# Tuning a nanobody against an Hpt domain-containing protein

Target, an Hpt domain-containing protein from the Terrabacteria group: MIVLDELKVVDVSFALDLIGGNDQIYHKVVAVFLENQSHLIEEIEKKLEEDMDEVRILVHTCKGISKNLGSVQLYEVSRLFEDAIIKRNHDLISRYFKQFSSIFSQVLKELKIIQMQNN

Starting nanobody: QVQLVESGGALVQPGGSLRLSCAASGFLVSRYVVRWYRQAPGKEREWVAGMIGFTGLTSYEDSVKGRFTISRDDARNTVYLQMNSLKPEDTAVYYCNVLGSRDYWGQGTQVTVSS

Co-folded model of the target and the binder:
């Protein structure tokens, strides 16, 4: 059983609605994300000064996954961050990266809780 | 059941101020994205302001930036839109929205800015 009331940035019921209520598919999505995306912040940090187009792609990918994880807040901050990158608005890029990092870290924490409770 | 109820719309003079409220139930405003939209007669509904619940990050459409402020009261589960320096162009029905698996909307509250 997944504990929904303690989560702040992940809504499991929201994610299950998107995928037809299949708990096993959702837990596979979570496991793949944790395997492949846990170091995203470090990857972005490396590329912010050198390859803003690659940063945009990384953020866009995270935005695309966010609702399937159950995080509309990660979706929205990713959208704001990507838009700032597209416009090359350096003040907003810095501000939204900080917010993105905060929300992303909380999402990782909550997904690990979800994964542990499934085991 | 997600429910959003807007209030506080009124007739005000240009240059005046008004505070709108959006009382939410069925979800916590501190855990979701709550937004204000508006729709003037004959126009499309447009985004005005938003707040990300976890961090409190606010964002604004360019024409209201500096004049409008989104805020919230977590104890009352209510989001506010403080509108200052109102212009006739701000005349519209104002809607509260929460971003979810689908968008949820309130019924709206009328703001009229006129001499």
């Amino acid at each position: 059983m997944i504990v929904l009331d303690e989560l702040k940035v992940v809504d499991v019921s929201f994610a299950l609605d998107l995928i037809g209520g299949n708990d096993q598919i959702y837990h596979k999505v979570v496991a793949v994300f944790l395997e492949n995306q846990s170091h995203l912040i470090e990857e972005i940090e490396k590329k912010l000064e050198e390859d803003m187009d690659e940063v945009r792609i990384l953020v866009h990918t995270c935005k695309g996954i966010s609702k399937n994880l159950g995080s509309v807040q990660l979706y929205e901050v990713s959208r704001l961050f990507e838009d700032a990158i597209i416009k090359r608005n350096h003040d907003l890029i810095s501000r939204y990266f900080k917010q993105f990092s905060s929300i992303f870290s909380q999402v990782l924490k909550e997904l690990k809780i979800i994964q542990m409770q499934n085991n | 059941q997600v429910q959003l109820v807007e209030s506080g719309g009124a007739l005000v003079q240009p240059g005046g101020s008004l505070r709108l409220s959006c009382a939410a139930s069925g979800f916590l405003v501190s855990r979701y994205v709550v937004r204000w939209y508006r729709q003037a007669p004959g126009k499309e509904r447009e985004w005005v302001a938003g707040m990300i619940g976890f961090t409190g990050l606010t964002s604004y459409e360019d024409s209201v930036k500096g004049r409008f402020t989104i805020s919230r009261d977590d104890a009352r589960n209510t989001v506010y839109l403080q509108m200052n320096s109102l212009k006739p162009e701000d005349t519209a029905v104002y809607y509260c929205n929460v971003l979810g698996s689908r968008d949820y909307w309130g019924q709206g509250t009328q703001v009229t800015v006129s001499s």

The site is a mostly helical surface where the target's hydrophobic F14, V72, L80 and I103 lie among polar residues such as D11, Q73 and E76. Numbering runs sequentially along each chain, without an antibody scheme, and every mutation is in the nanobody. All structures and outcomes come from comparing computed interfaces, and none is measured.

## Y32L

In CDR1, Y32 hydrogen-bonds to target D11. What happens when leucine replaces it?

Prediction: The variant ranks about level, so the starting sequence remains the working design. Leucine only grazes target Q73, which suggests the lost bond contributes little.

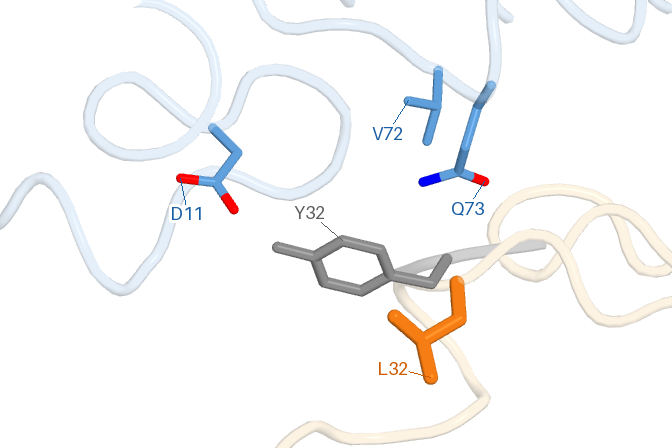
Y32L near target D11, V72 and Q73, with the old side chain gray, the new one orange and target residues blue. These views use one predicted model apiece and draw its polar contacts as dashes; the text goes by what most predictions agree on, which may be fewer bonds.

## T55V, G100K and S101Y

T55 in CDR2 hydrogen-bonds to target Q99 and rests against it and I103. In CDR3, G100 brushes target F14 and V72, while S101 meets F14. How do these mutations fare together?

Prediction: The variant ranks better and becomes the working design. V55 keeps the packing without the hydrogen bond, K100 forms a salt bridge with target D11, and Y101 spreads over target S13, F14 and D17. The broader CDR3 contact may explain the gain, though no mutation is isolated.

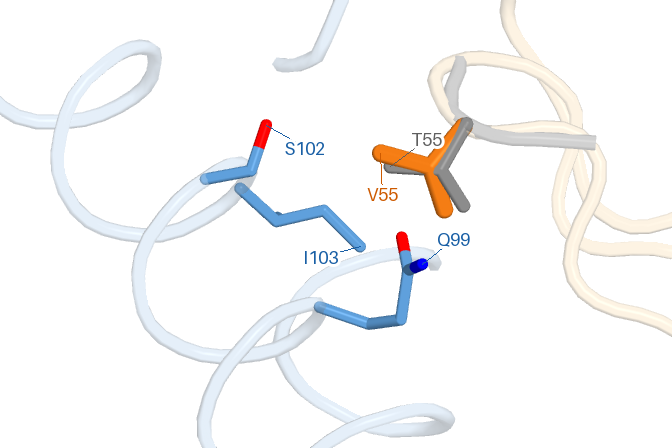
T55V beside target Q99, S102 and I103.

## Y32E and L99F

Y32 still bonds to target D11, and L99 in CDR3 lies against target V72. Do an acid and an aromatic ring suit these places?

Prediction: This variant is far less likely to bind, by the model, which cannot place it reliably. Glutamate may repel target D11, or the ring may fit poorly.

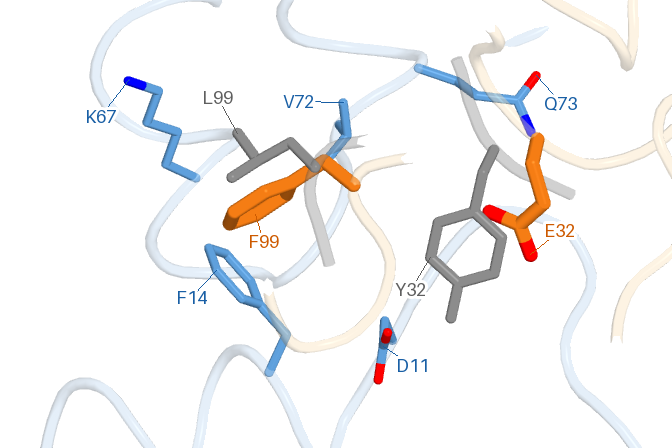
L99F and Y32E among target D11, F14, K67, V72 and Q73.

## L57F and L99Y

L57 in CDR2 contacts target Y96 and Q99, and L99 contacts target V72. What if both leucines turn aromatic?

Prediction: The pair ranks far worse, with no dependable binding geometry. Either rigid ring could crowd a space that accommodates leucine.

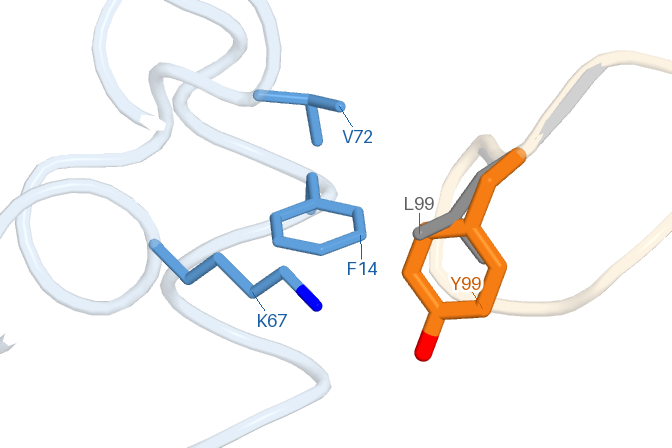
L99Y laid onto the working design's pose, near target F14, K67 and V72.

## V55I

V55 sits against target Q99 and I103. What does one more carbon do?

Prediction: The variant ranks far worse, and its placement becomes uncertain. Threonine and valine are similar in size and both fit, so room here is probably tight.

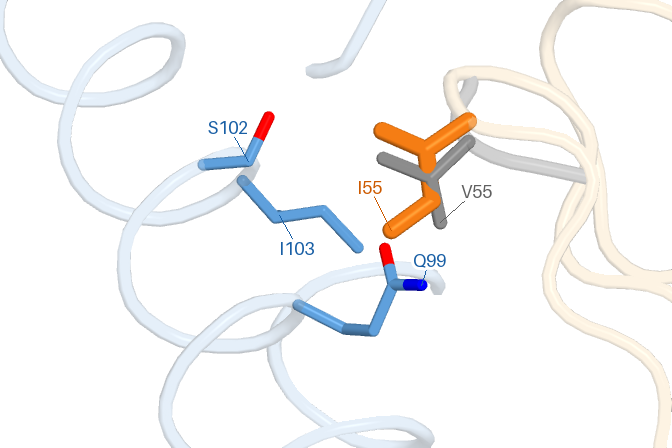
V55I beside target Q99, S102 and I103.

## I52L, G53L and F54Y

In CDR2, I52 touches target Q73, E76 and V77, and F54 touches target K8, V9, I103 and Q106. The backbones of G53 and F54 hydrogen-bond to target Q73. How does reshaping this stretch turn out?

Prediction: By the model, binding is far less likely, and no trustworthy pose emerges. Added bulk may disturb the backbone's approach to target Q73, but the individual effects are unresolved.

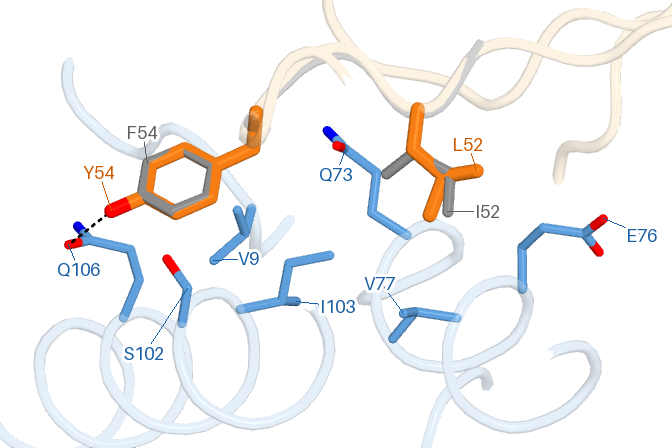
F54Y and I52L among target V9, Q73, E76, V77, I103 and Q106.

## S30R

S30 in CDR1 only skims target Q73. How does a long, positive side chain fare here?

Prediction: It ranks worse, and the model is unsure where the nanobody sits. Serine's faint contact does not explain why.

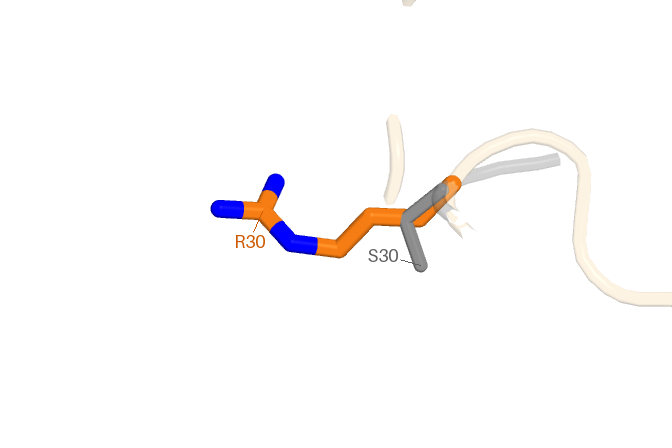
S30R, with no target residue close enough to draw.

## Y32G and F54G

Y32 bonds to target D11, while F54 lies across target K8, V9, I103 and Q106, its backbone bonded to Q73. What follows from removing both rings?

Prediction: The variant is more likely to bind, by the model, and becomes the working design. G32 has no lasting contact and G54 merely brushes target K8, but the nanobody shifts. Framework W47 now meets target L80, I52 reaches target I103, and R35 approaches target R79, a like charge. Contacts of R31 with target K8, V55 with target Q99 and L57 with target Y96 fall away. Losing bulk may let the whole face settle better, though neither mutation can be credited alone.

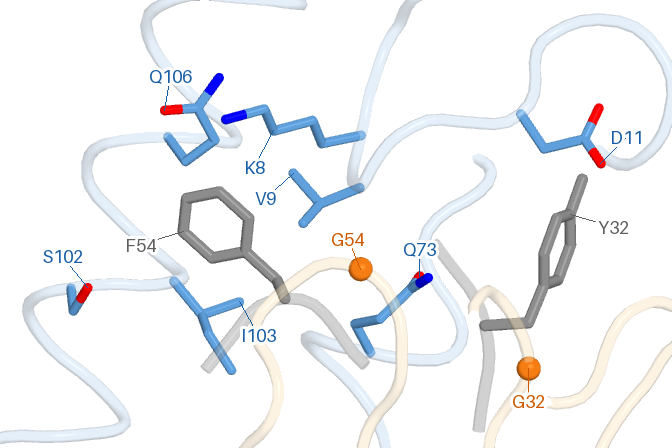
F54G and Y32G near target K8, V9, D11, Q73, I103 and Q106.

## G53L

In the shifted pose, G53 lightly touches target Q73. What does leucine do here on its own?

Prediction: It ranks far worse. L53 only grazes target K8 and Q73, and framework D62 loses a hydrogen bond to target N89. The loop may need glycine's flexibility, which would also fit the earlier result with I52L and F54Y.

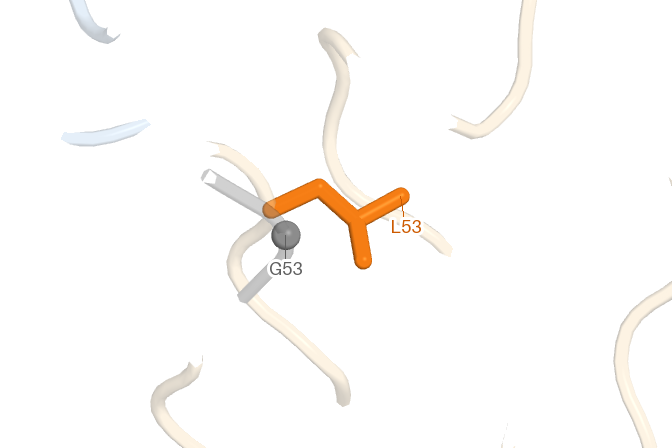
G53L, with no target residue close enough to draw.

## R31Q

R31 in CDR1 hydrogen-bonds to the backbone of target L7, and its own backbone bonds to target Q73. Can neutral glutamine stand in?

Prediction: The model finds this variant less likely to bind. Q31 keeps only a faint touch on target Q73, and D62 loses its bond to target N89. Arginine's reach or charge seems to help hold this edge.

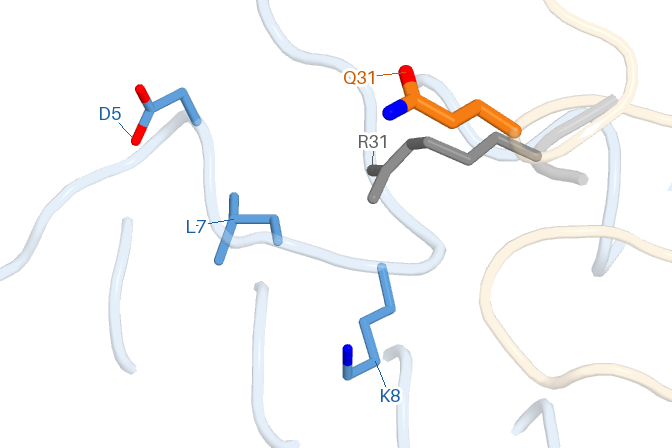
R31Q near target D5, L7 and K8.

## R35N

R35, at the end of CDR1, forms a salt bridge with target E76 but also lies near the positive target R79. How does short, neutral asparagine compare?

Prediction: It ranks far worse, without a reliable docking position. The salt bridge probably outweighs the nearby repulsion.

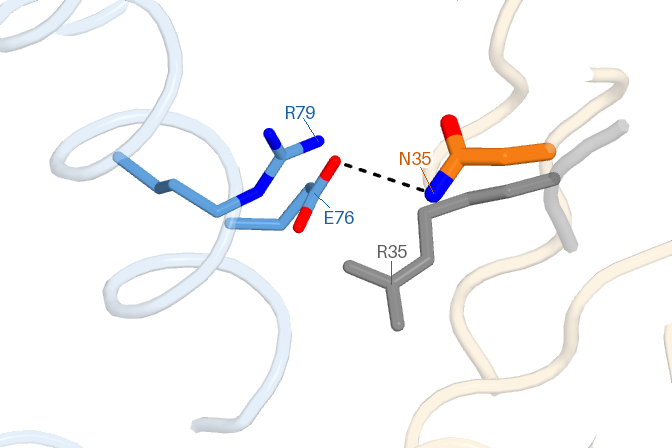
R35N beside target E76 and R79.

## R31K

R31 still bonds to the backbone of target L7 and, through its own backbone, to target Q73. What about lysine?

Prediction: The ranking is essentially unchanged, and the working design keeps arginine. K31 retains the bond to target Q73 but not L7, and L99 loses contact with target K67. Set beside R31Q, this suggests a long, positive side chain matters more than the L7 bond.

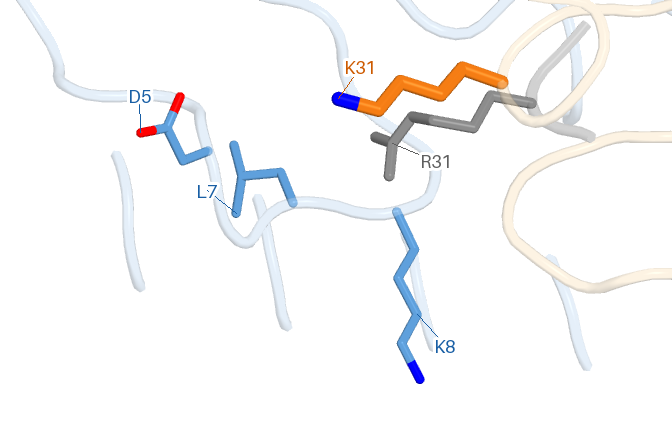
R31K near target D5, L7 and K8.

## L28T

L28 in CDR1 makes no lasting contact with the target. Does a smaller, polar residue matter here?

Prediction: The variant ranks better and is carried forward. T28 also stays clear of the target, while K100 gains contact with target F14 and V33 loses contact with target Q73. The effect is presumably indirect, perhaps through loop shape.

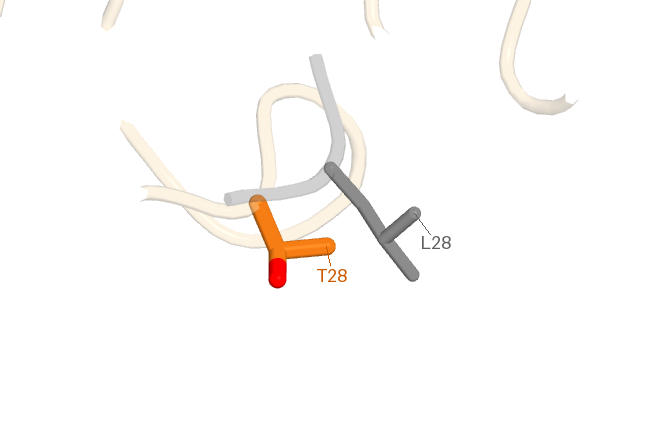
L28T, with no target residue close enough to draw.

## L99F

L99 now rests against target K67 and Y75. How does phenylalanine fare as the only mutation?

Prediction: Binding is far less likely, by the model. F99 meets target V72 and Y75, K100 bridges to target D11, and Y101 gains contacts with target K67 and S71. These additions do not explain the drop, but every variant with a ring at position 99 ranks far worse, suggesting a shape mismatch.

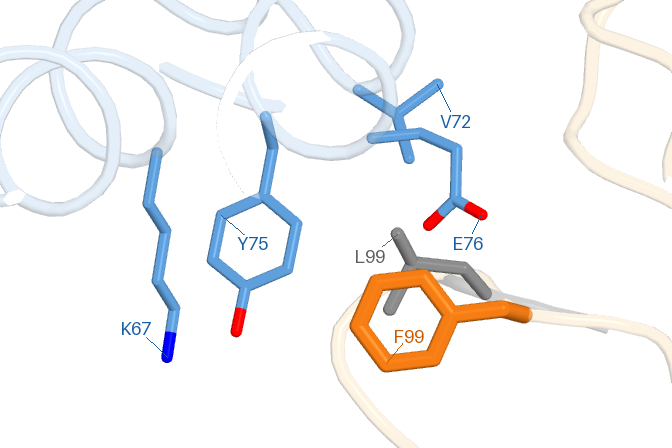
L99F among target K67, V72, Y75 and E76.

## G56D

G56 in CDR2 has no steady partner on the target. What does aspartate change?

Prediction: The variant ranks better and becomes the working design. D56 finds no partner either, so contacts do not explain the gain. It might restrain the loop.

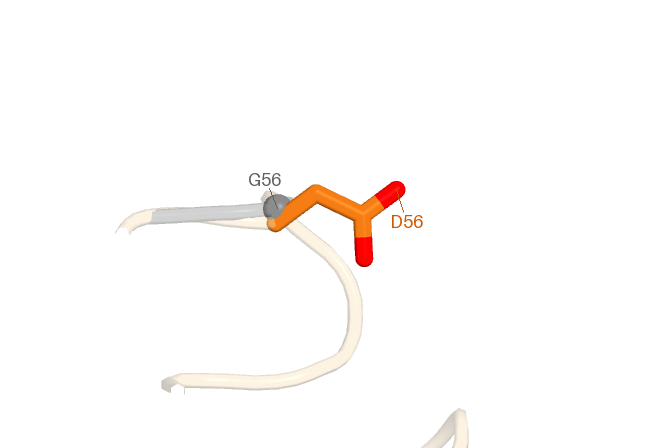
G56D, with no target residue close enough to draw.

## S59T

S59 in CDR2 lies against target Y96. What comes of adding a methyl group?

Prediction: By the model, this variant is more likely to bind, and it is kept. T59 rests on target L80, a plausible hydrophobic partner for the methyl. R31 gains a bond to the backbone of target D5 and D62 forms a salt bridge with target R95, while I52 leaves target V77.

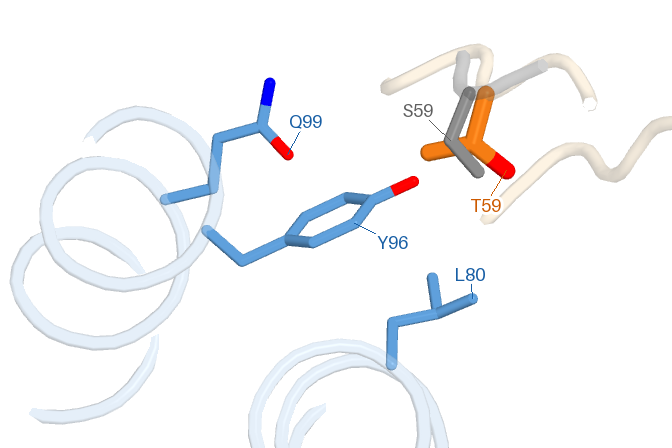
S59T near target L80, Y96 and Q99.

## L57P

L57 leans on target Q99. How does proline, which constrains the backbone, perform?

Prediction: It ranks far worse. P57 only brushes target Q99 and I103. Although I52 regains target V77, R31 loses its bond to target D5, R35 its packing against target E76, and D62 its bridge to target R95. Proline may distort CDR2 and tilt the whole face.

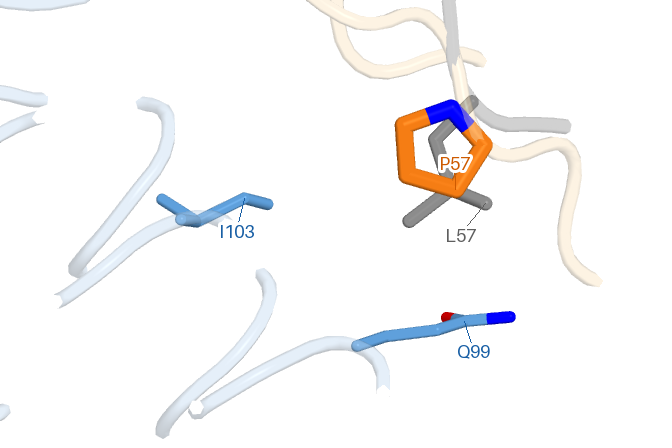
L57P beside target Q99 and I103.

## K100I

K100 lies against target F14. Does hydrophobic isoleucine suit that ring?

Prediction: The variant is far less likely to bind, by the model. I100 still touches target F14, but Y101 loses its hydrogen bond to target D17 and D62 its bridge to target R95. Lysine's flexibility, or its charge near acidic target residues, may help position CDR3.

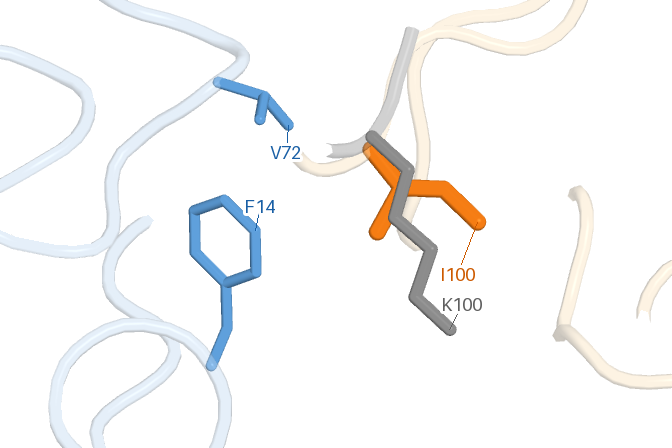
K100I near target F14 and V72.

## What this target wants

The best design carries L28T, Y32G, F54G, T55V, G56D, S59T, G100K and S101Y. It ranks far better than the start, with a confidently predicted interface.

Final nanobody: QVQLVESGGALVQPGGSLRLSCAASGFTVSRGVVRWYRQAPGKEREWVAGMIGGVDLTTYEDSVKGRFTISRDDARNTVYLQMNSLKPEDTAVYYCNVLKYRDYWGQGTQVTVSS

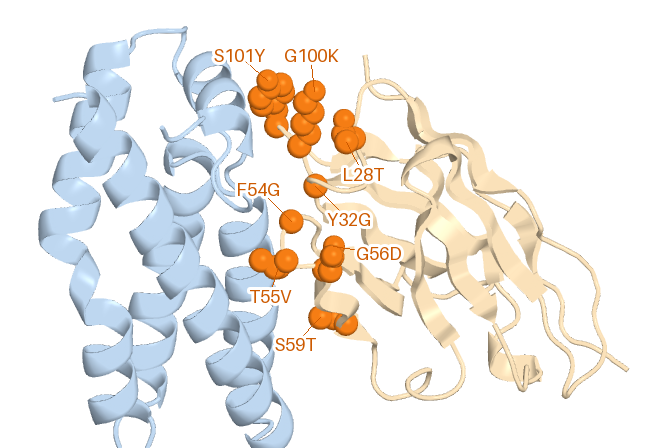
The final complex, with the target pale blue, the nanobody pale orange and side chains that differ from the start as orange spheres.

The predictions favor closely fitted packing: nanobody V33 on target V72 and E76, I52 and V55 on target I103, L57 on target Q99, W47 and T59 on target L80, and L99 among target K67, V72 and Y75. Lysine at 100 and tyrosine at 101 cover target F14, with the tyrosine also bonding to target D17.

They also favor arginine at 35 opposite target E76 and a long, positive residue at 31, while D62 pairs with target R95. Glycine suits 53, glycines at 32 and 54 help as a pair, and T28 and D56 help without steady target contact.

The modelled results argue against rings at 99, extra bulk at 53 or 55, proline at 57, isoleucine at 100, arginine at 30, and the neutral amides tried at 31 and 35.